User: The target is a bacterial tRNA (Mo5U34)-methyltransferase.

Target sequence: MLATDHFCWSGEGWGTKAGFELARRALGSRVEDRDIDVFGLSPQSVGEFDIVLFLGVLYHMRDPLGALERAASVARELLIVETEVDLLWRRRPAAAFYPAGELNGDPTNWWGPNPAAVRAMLLCAGFARAEMVDLSPSLPFRLAKAAVRFAAKGASPFTTAQRARAVFHAYRSPCESE

Starting minibinder: SPIEVFVLQGEEGLSEEQIEAIVKRLVRVVRRRHPGKKIRVVIREEDGVVDIEIYVSDPDDPSTEEVVLRITLPRRRN

Predicted complex (target, then binder):
Amino acid sequence: MLATDHFCWSGEGWGTKAGFELARRALGSRVEDRDIDVFGLSPQSVGEFDIVLFLGVLYHMRDPLGALERAASVARELLIVETEVDLLWRRRPAAAFYPAGELNGDPTNWWGPNPAAVRAMLLCAGFARAEMVDLSPSLPFRLAKAAVRFAAKGASPFTTAQRARAVFHAYRSPCESE
Amino acid sequence: SPIEVFVLQGEEGLSEEQIEAIVKRLVRVVRRRHPGKKIRVVIREEDGVVDIEIYVSDPDDPSTEEVVLRITLPRRRN
Repeated sequence: MLATDHFCWSGEGWGTKAGFELARRALGSRVEDRDIDVFGLSPQSVGEFDIVLFLGVLYHMRDPLGALERAASVARELLIVETEVDLLWRRRPAAAFYPAGELNGDPTNWWGPNPAAVRAMLLCAGFARAEMVDLSPSLPFRLAKAAVRFAAKGASPFTTAQRARAVFHAYRSPCESE
Repeated sequence: SPIEVFVLQGEEGLSEEQIEAIVKRLVRVVRRRHPGKKIRVVIREEDGVVDIEIYVSDPDDPSTEEVVLRITLPRRRN
């Protein structure tokens, strides 16, 4: 029986090649989705966790700093944030405001912070260190997307090329980040 | 003892590179919590969902294998 499998690891130092296995399984995931308001998060309401993943949520928040503070309040060691980022050309902390669905036509998207702003908000939320560990797609692909969108519907190439998705890791301890 | 993980996620999926960055970090946490153990990561993708399981075992005894972290993440289909 053959199925499409994803191979993730082959590197040393993070686990041997023998420590990783591609396997096909029936989908039977244990998904820890909770229908909870981000601003209801506290150690009292949900407890504390070694790792908190905050994926595709930040740009939906009217108060992104407050939301990150709530996620931080229940993360003992590590917060992982995945989010749309904007204003990639700007080095200083900044955020784009989306009053009318400017991000992907979705009126529930409010803010597109740049990487410097996300890092700064994570430090403000109390983490000792924060780093961007992924930015996708790469610049060449963003430029290609900009050309296609301009040709197809006249979308500004500048607007398209300055947006991406990014992953950030925020650590409670500066020594334990590595 | 299992690593306690809380996931807040929207409807957007993650790229392969983003999932890899997350998995690498999770493995580092597992290694720190289980020094000297053999670590096995199983990643399976089906229908836009990536199921990740991380196992530890004594290096010379596969029968000691146990899952210490299990999560499911949405995969961006592009």

Reply: All structures and binding outcomes here are computed, with no experiment behind them.

User: What's the outcome of the binder substitutions Phe6 to Trp, Val23 to Met, Arg25 to Asn and Arg40 to His? Phe6 rests against target Arg34, Leu41, Phe49 and Val52, while Arg25 engages target Glu131, His169 and Tyr171. The other two only graze the target.

Reply: A predicted reduction. Trp6 loses target Arg34, and Asn25 holds only His169. Losing arginine's reach may hurt, but the substitutions share the blame.

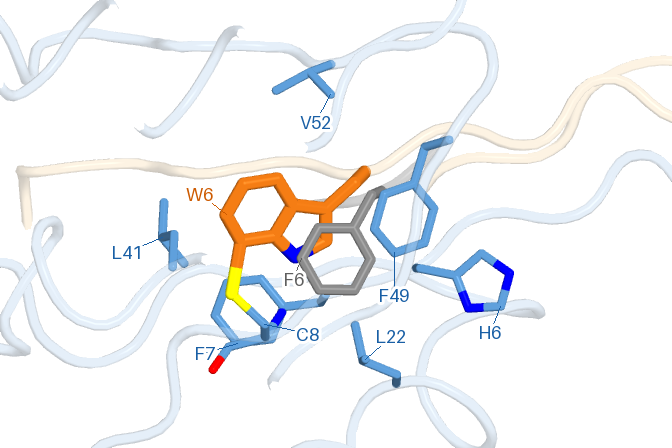
Phe6 to Trp near target Leu41, Phe49 and Val52, with the old side chain gray, the new orange and target residues blue. Each close-up shows one of several predicted models, with close polar atoms joined by dashes; the text counts only contacts that most of the models share.

User: What happens with Leu8 to Met, Arg25 to Phe, Arg33 to Ser and Arg44 to Lys? Leu8 touches target Phe54, Arg33 pairs with target Asp50 and Glu77, and Arg44 has no steady partner.

Reply: Binding likely goes down. Met8 adds target Val38, but Ser33 loses its partners and Phe25 keeps only packing. The missing polar bonds are plausible causes, though none is isolated.

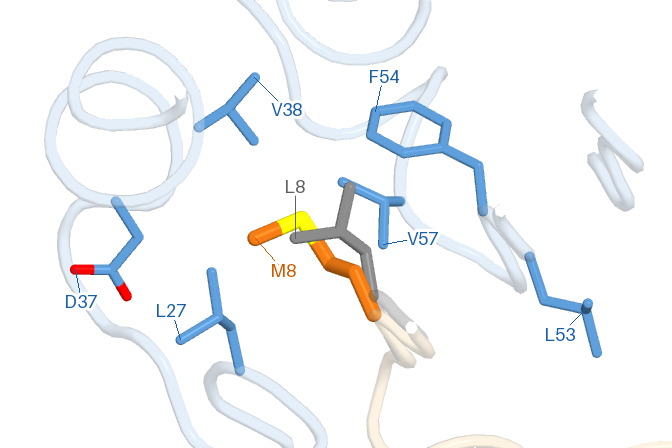
Leu8 to Met near target Val38 and Phe54.

User: Up, down or flat for Leu8 to Val alone? Leu8 also makes backbone hydrogen bonds to target Leu53 and Leu55.

Reply: Flat, by prediction. Valine keeps those bonds and the Phe54 contact, so a smaller hydrophobic residue seems sufficient.

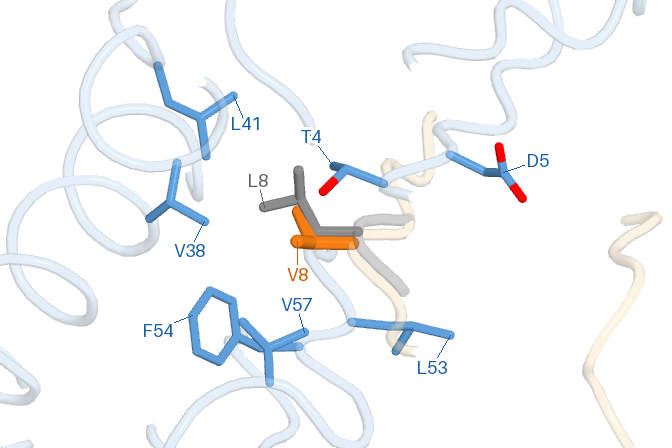
Leu8 to Val near target Leu53 and Phe54.

User: Does Phe6 to Trp alone improve binding? Phe6 sits in the first strand, bonded to the backbone of target Ile51 and Leu53.

Reply: No, predicted binding worsens. Trp6 keeps those bonds and trades target Arg34 for Val46. The pose shifts, perhaps because the larger ring fits awkwardly.

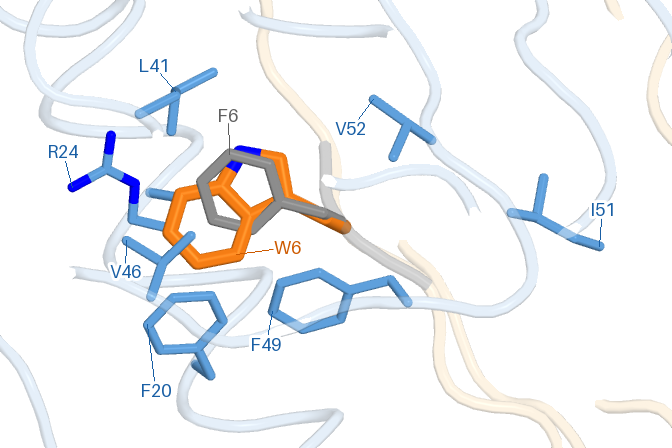
Phe6 to Trp near target Leu41, Val46 and Phe49.

User: What's the verdict on Arg33 to His? This helix residue forms salt bridges with target Asp50 and Glu77.

Reply: Favourable: predicted binding improves, making this the baseline. His33 replaces both bridges with a hydrogen bond to Glu77. A compact polar group may suit this spot, though the contacts don't fully explain the gain.

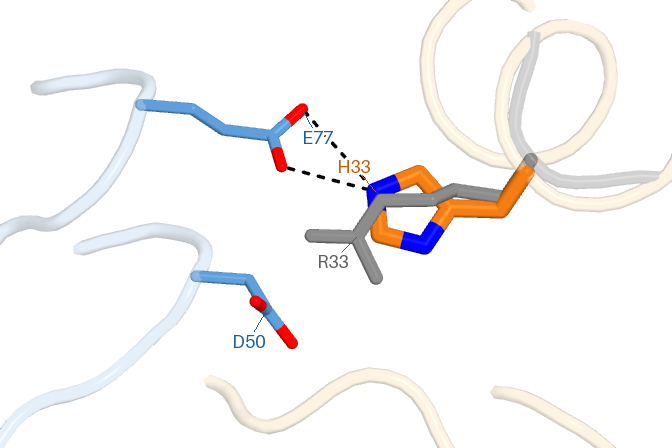
Arg33 to His near target Asp50 and Glu77.

User: What's the outcome of Val67 to Leu? This strand residue has no steady target contact.

Reply: No meaningful predicted shift, so the baseline stands. Leu67 also stays clear of the target, which probably explains it.

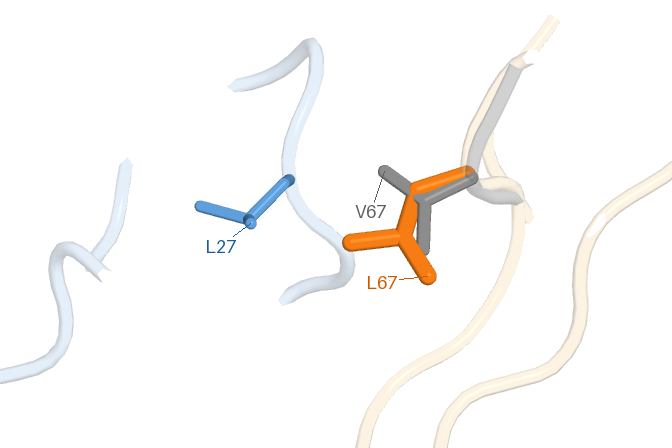
Val67 to Leu, shown with target Leu27.

User: What happens with Arg25 to His? From the helix, Arg25 now bridges to target Glu131 and Glu176, hydrogen-bonds to His169 and Tyr171, and lies against Leu78.

Reply: Binding likely falls sharply. His25 holds only target His169 and Val133. Like asparagine and phenylalanine, it apparently cannot replace a long, positive side chain that both packs and reaches acidic partners.

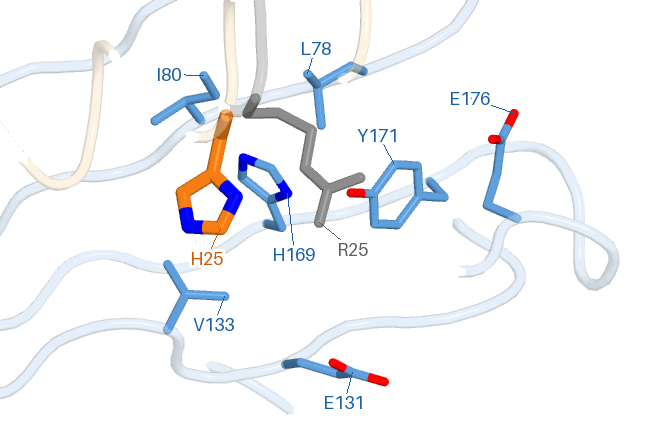
Arg25 to His near target Glu131, His169, Tyr171 and Glu176.

User: Up, down or flat for Val5 to Leu? Val5, in the first strand, touches target Ile51.

Reply: Down, in the prediction, even though Leu5 adds target Ala26 and Leu53. Valine's preference for strands may matter, but the contacts don't account for the loss.

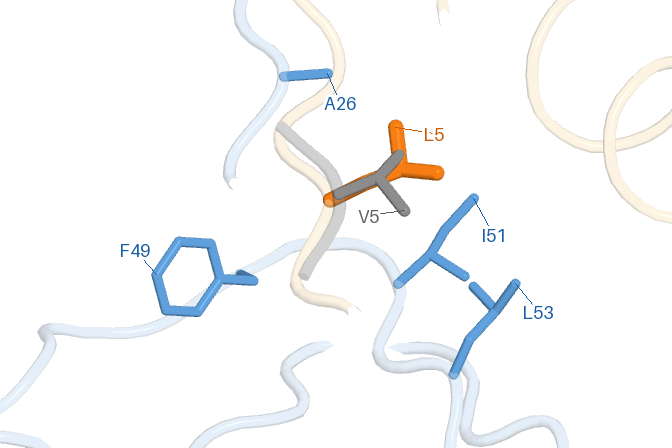
Val5 to Leu near target Ala26, Ile51 and Leu53.

User: Do Phe6 to Leu, Glu17 to Ser, Ala21 to Ser and Leu69 to Ile help? Phe6 contacts target Leu41, Phe49 and Val52. The others brush target Asp134, Val133 and His169, and Ile51, respectively.

Reply: Yes, predicted binding improves, and all four enter the baseline. Leu6 keeps Phe49 and Val52, Ser17 hydrogen-bonds to Asp134, and Ser21 and Ile69 remain marginal. Replacing an acid near Asp134 with a hydrogen-bond donor could help, but no substitution earns individual credit.

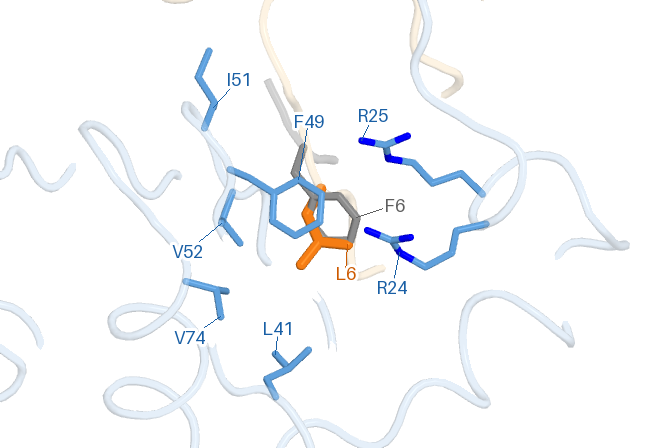
Phe6 to Leu near target Leu41, Phe49 and Val52.

User: What's the verdict on Glu46 to Asp, in the second strand with no steady target partner?

Reply: Neutral by prediction, and not kept. Asp46 preserves the charge and finds no partner either. Binder Ser17 and Arg25 lose their bonds to target Asp134 and Glu131, suggesting neither bond is essential.

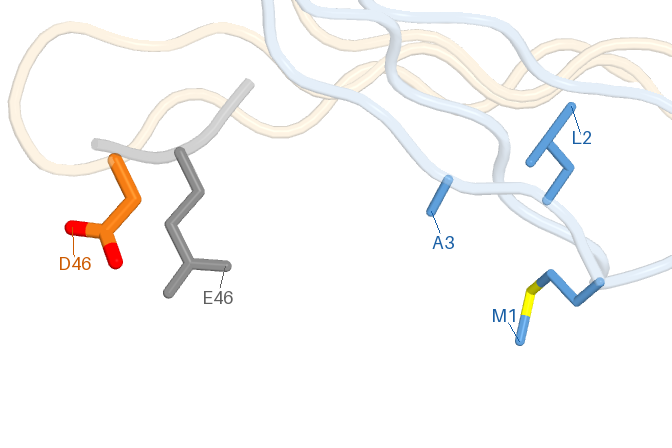
Glu46 to Asp near target Met1, Leu2 and Ala3.

User: What's the outcome of Glu4 to Lys, Leu14 to Val, Leu26 to Trp and Arg44 to Ser? Glu4 bridges to target Arg76, Leu14 touches target Glu82, Leu26 touches target Ile51, and Arg44 has no steady contact.

Reply: A large predicted reduction. Lys4 loses the bridge, Val14 loses Glu82, and Trp26 spreads onto target Leu53 and Ile80, while binder Arg25 slips off Leu78 and Ile80. Charge reversal or crowding could be responsible, but this mutant cannot separate them.

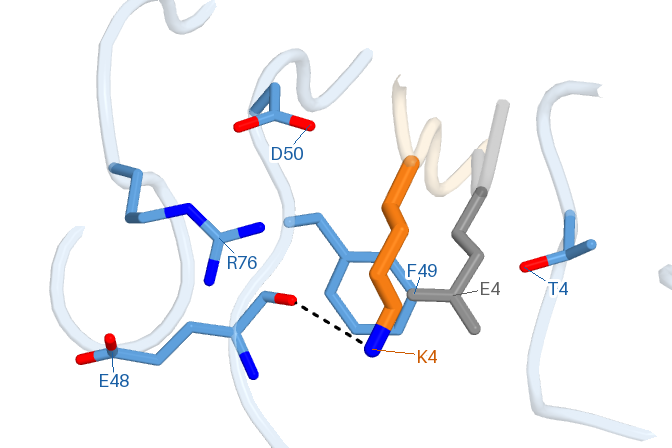
Glu4 to Lys near target Glu48, Asp50 and Arg76.

User: What happens with Arg70 to Ala? This strand residue skims target Lys17, Ala18 and Gly19.

Reply: Binding likely stays put, as does the baseline. Ala70 just brushes target Leu27, so the arginine probably contributes little.

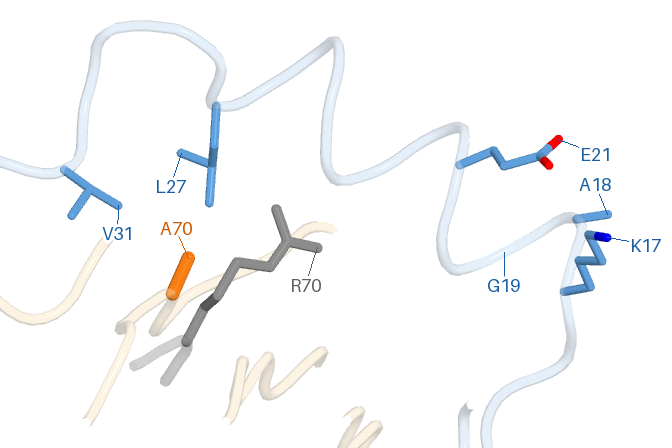
Arg70 to Ala near target Lys17, Ala18, Gly19 and Leu27.

User: Up, down or flat for Gln18 to Ala? From the helix, Gln18 hydrogen-bonds to target Glu82 and touches Val167.

Reply: Up, by prediction, giving a new baseline. Ala18 only grazes target Asp134 and Val167, while binder Leu14 gains target Leu55. A small, helix-friendly residue may let its neighbours settle better, outweighing the lost bond.

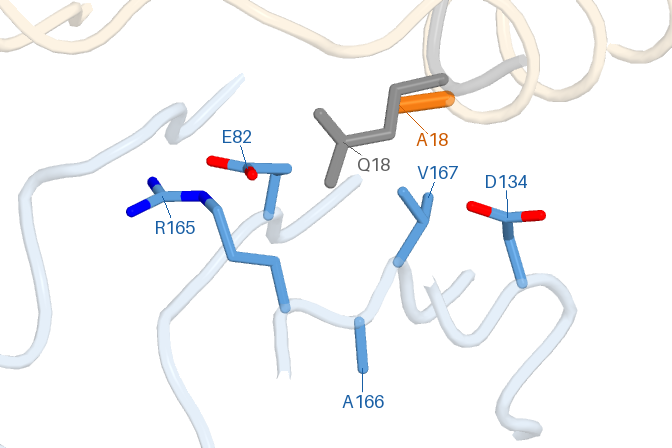
Gln18 to Ala near target Glu82, Asp134 and Val167.

User: Does Asp47 to Asn strengthen binding? This loop residue lightly touches target Thr16.

Reply: No, predicted binding stays roughly level, so the baseline holds. Asn47 has no steady contact, and charge here seems unimportant.

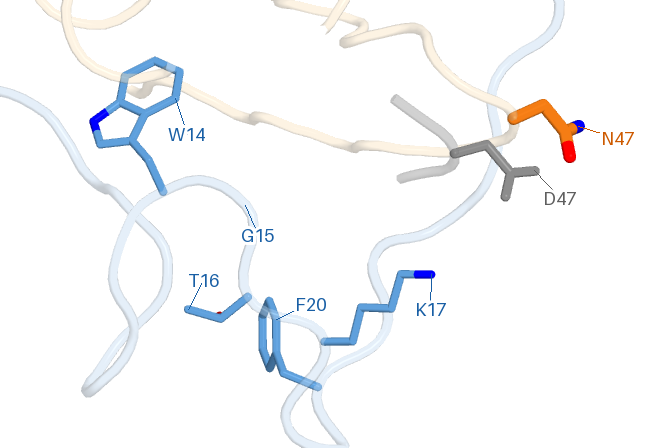
Asp47 to Asn near target Thr16 and Lys17.

User: What's the verdict on Leu6 to Arg? Leu6 lies against target Phe49 and Val52.

Reply: Neutral in the prediction, and not adopted. Arg6 loses Val52 but keeps Phe49 and the backbone bonds. Strand pairing may matter most here, with a flexible side chain accommodated more easily than tryptophan's broad ring.

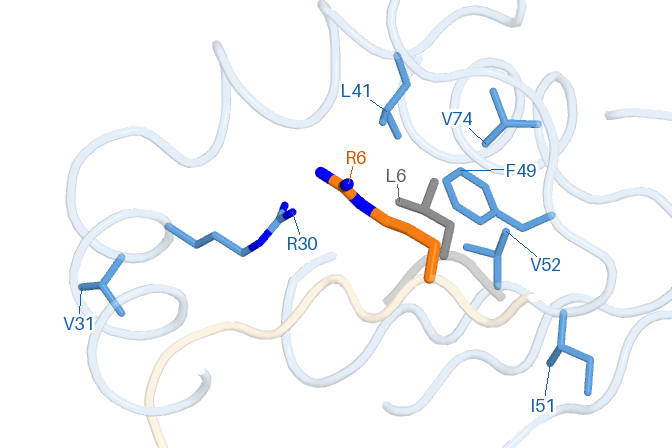
Leu6 to Arg near target Phe49 and Val52.

User: What's the outcome of Arg44 to Glu? In this baseline, Arg44 grazes target Ser10 and Glu12 from the second strand.

Reply: No meaningful predicted shift, so the baseline remains. Glu44 makes no steady contact, which probably explains why charge reversal is tolerated.

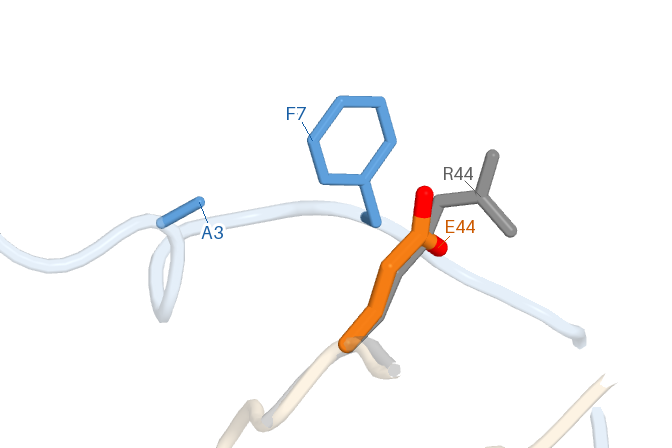
Arg44 to Glu near target Ala3 and Phe7.

User: Which design is best overall, and what does this target want?

Reply: The best carries Phe6 to Leu, Glu17 to Ser, Gln18 to Ala, Ala21 to Ser, Arg33 to His and Leu69 to Ile. Its predicted binding is far better than the start's, with a confidently modelled interface.

Final sequence: SPIEVLVLQGEEGLSESAIESIVKRLVRVVRRHHPGKKIRVVIREEDGVVDIEIYVSDPDDPSTEEVVIRITLPRRRN

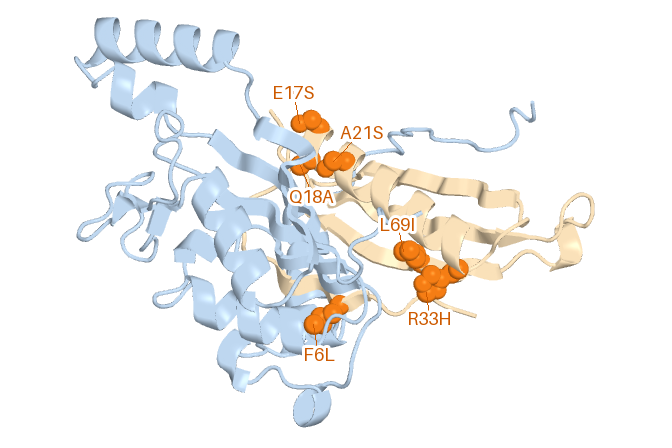
The final complex, with the target pale blue, the binder pale orange and side chains that differ from the start as orange spheres.

The predictions favor a binder strand whose backbone, at positions 4, 6, 8 and 10, pairs with target Asp50, Ile51, Leu53 and Leu55. Along it, they prefer valine at 5, accept leucine or arginine at 6, and accept leucine or valine at 8.

On the binder helix, they favor arginine at 25, reaching target His169, Tyr171 and nearby acids, small alanine at 18, and histidine at 33 facing target Glu77. Hydrophobic Ile22, Leu26 and Val29 cover target Ile80 and Ile51. Binder positions 44, 46, 47, 67 and 70 look tolerant.

The predictions argue against replacing Arg25, or using tryptophan at 6 or leucine at 5. Lysine at 4 and tryptophan at 26 are also suspect, though they appear only together with other substitutions.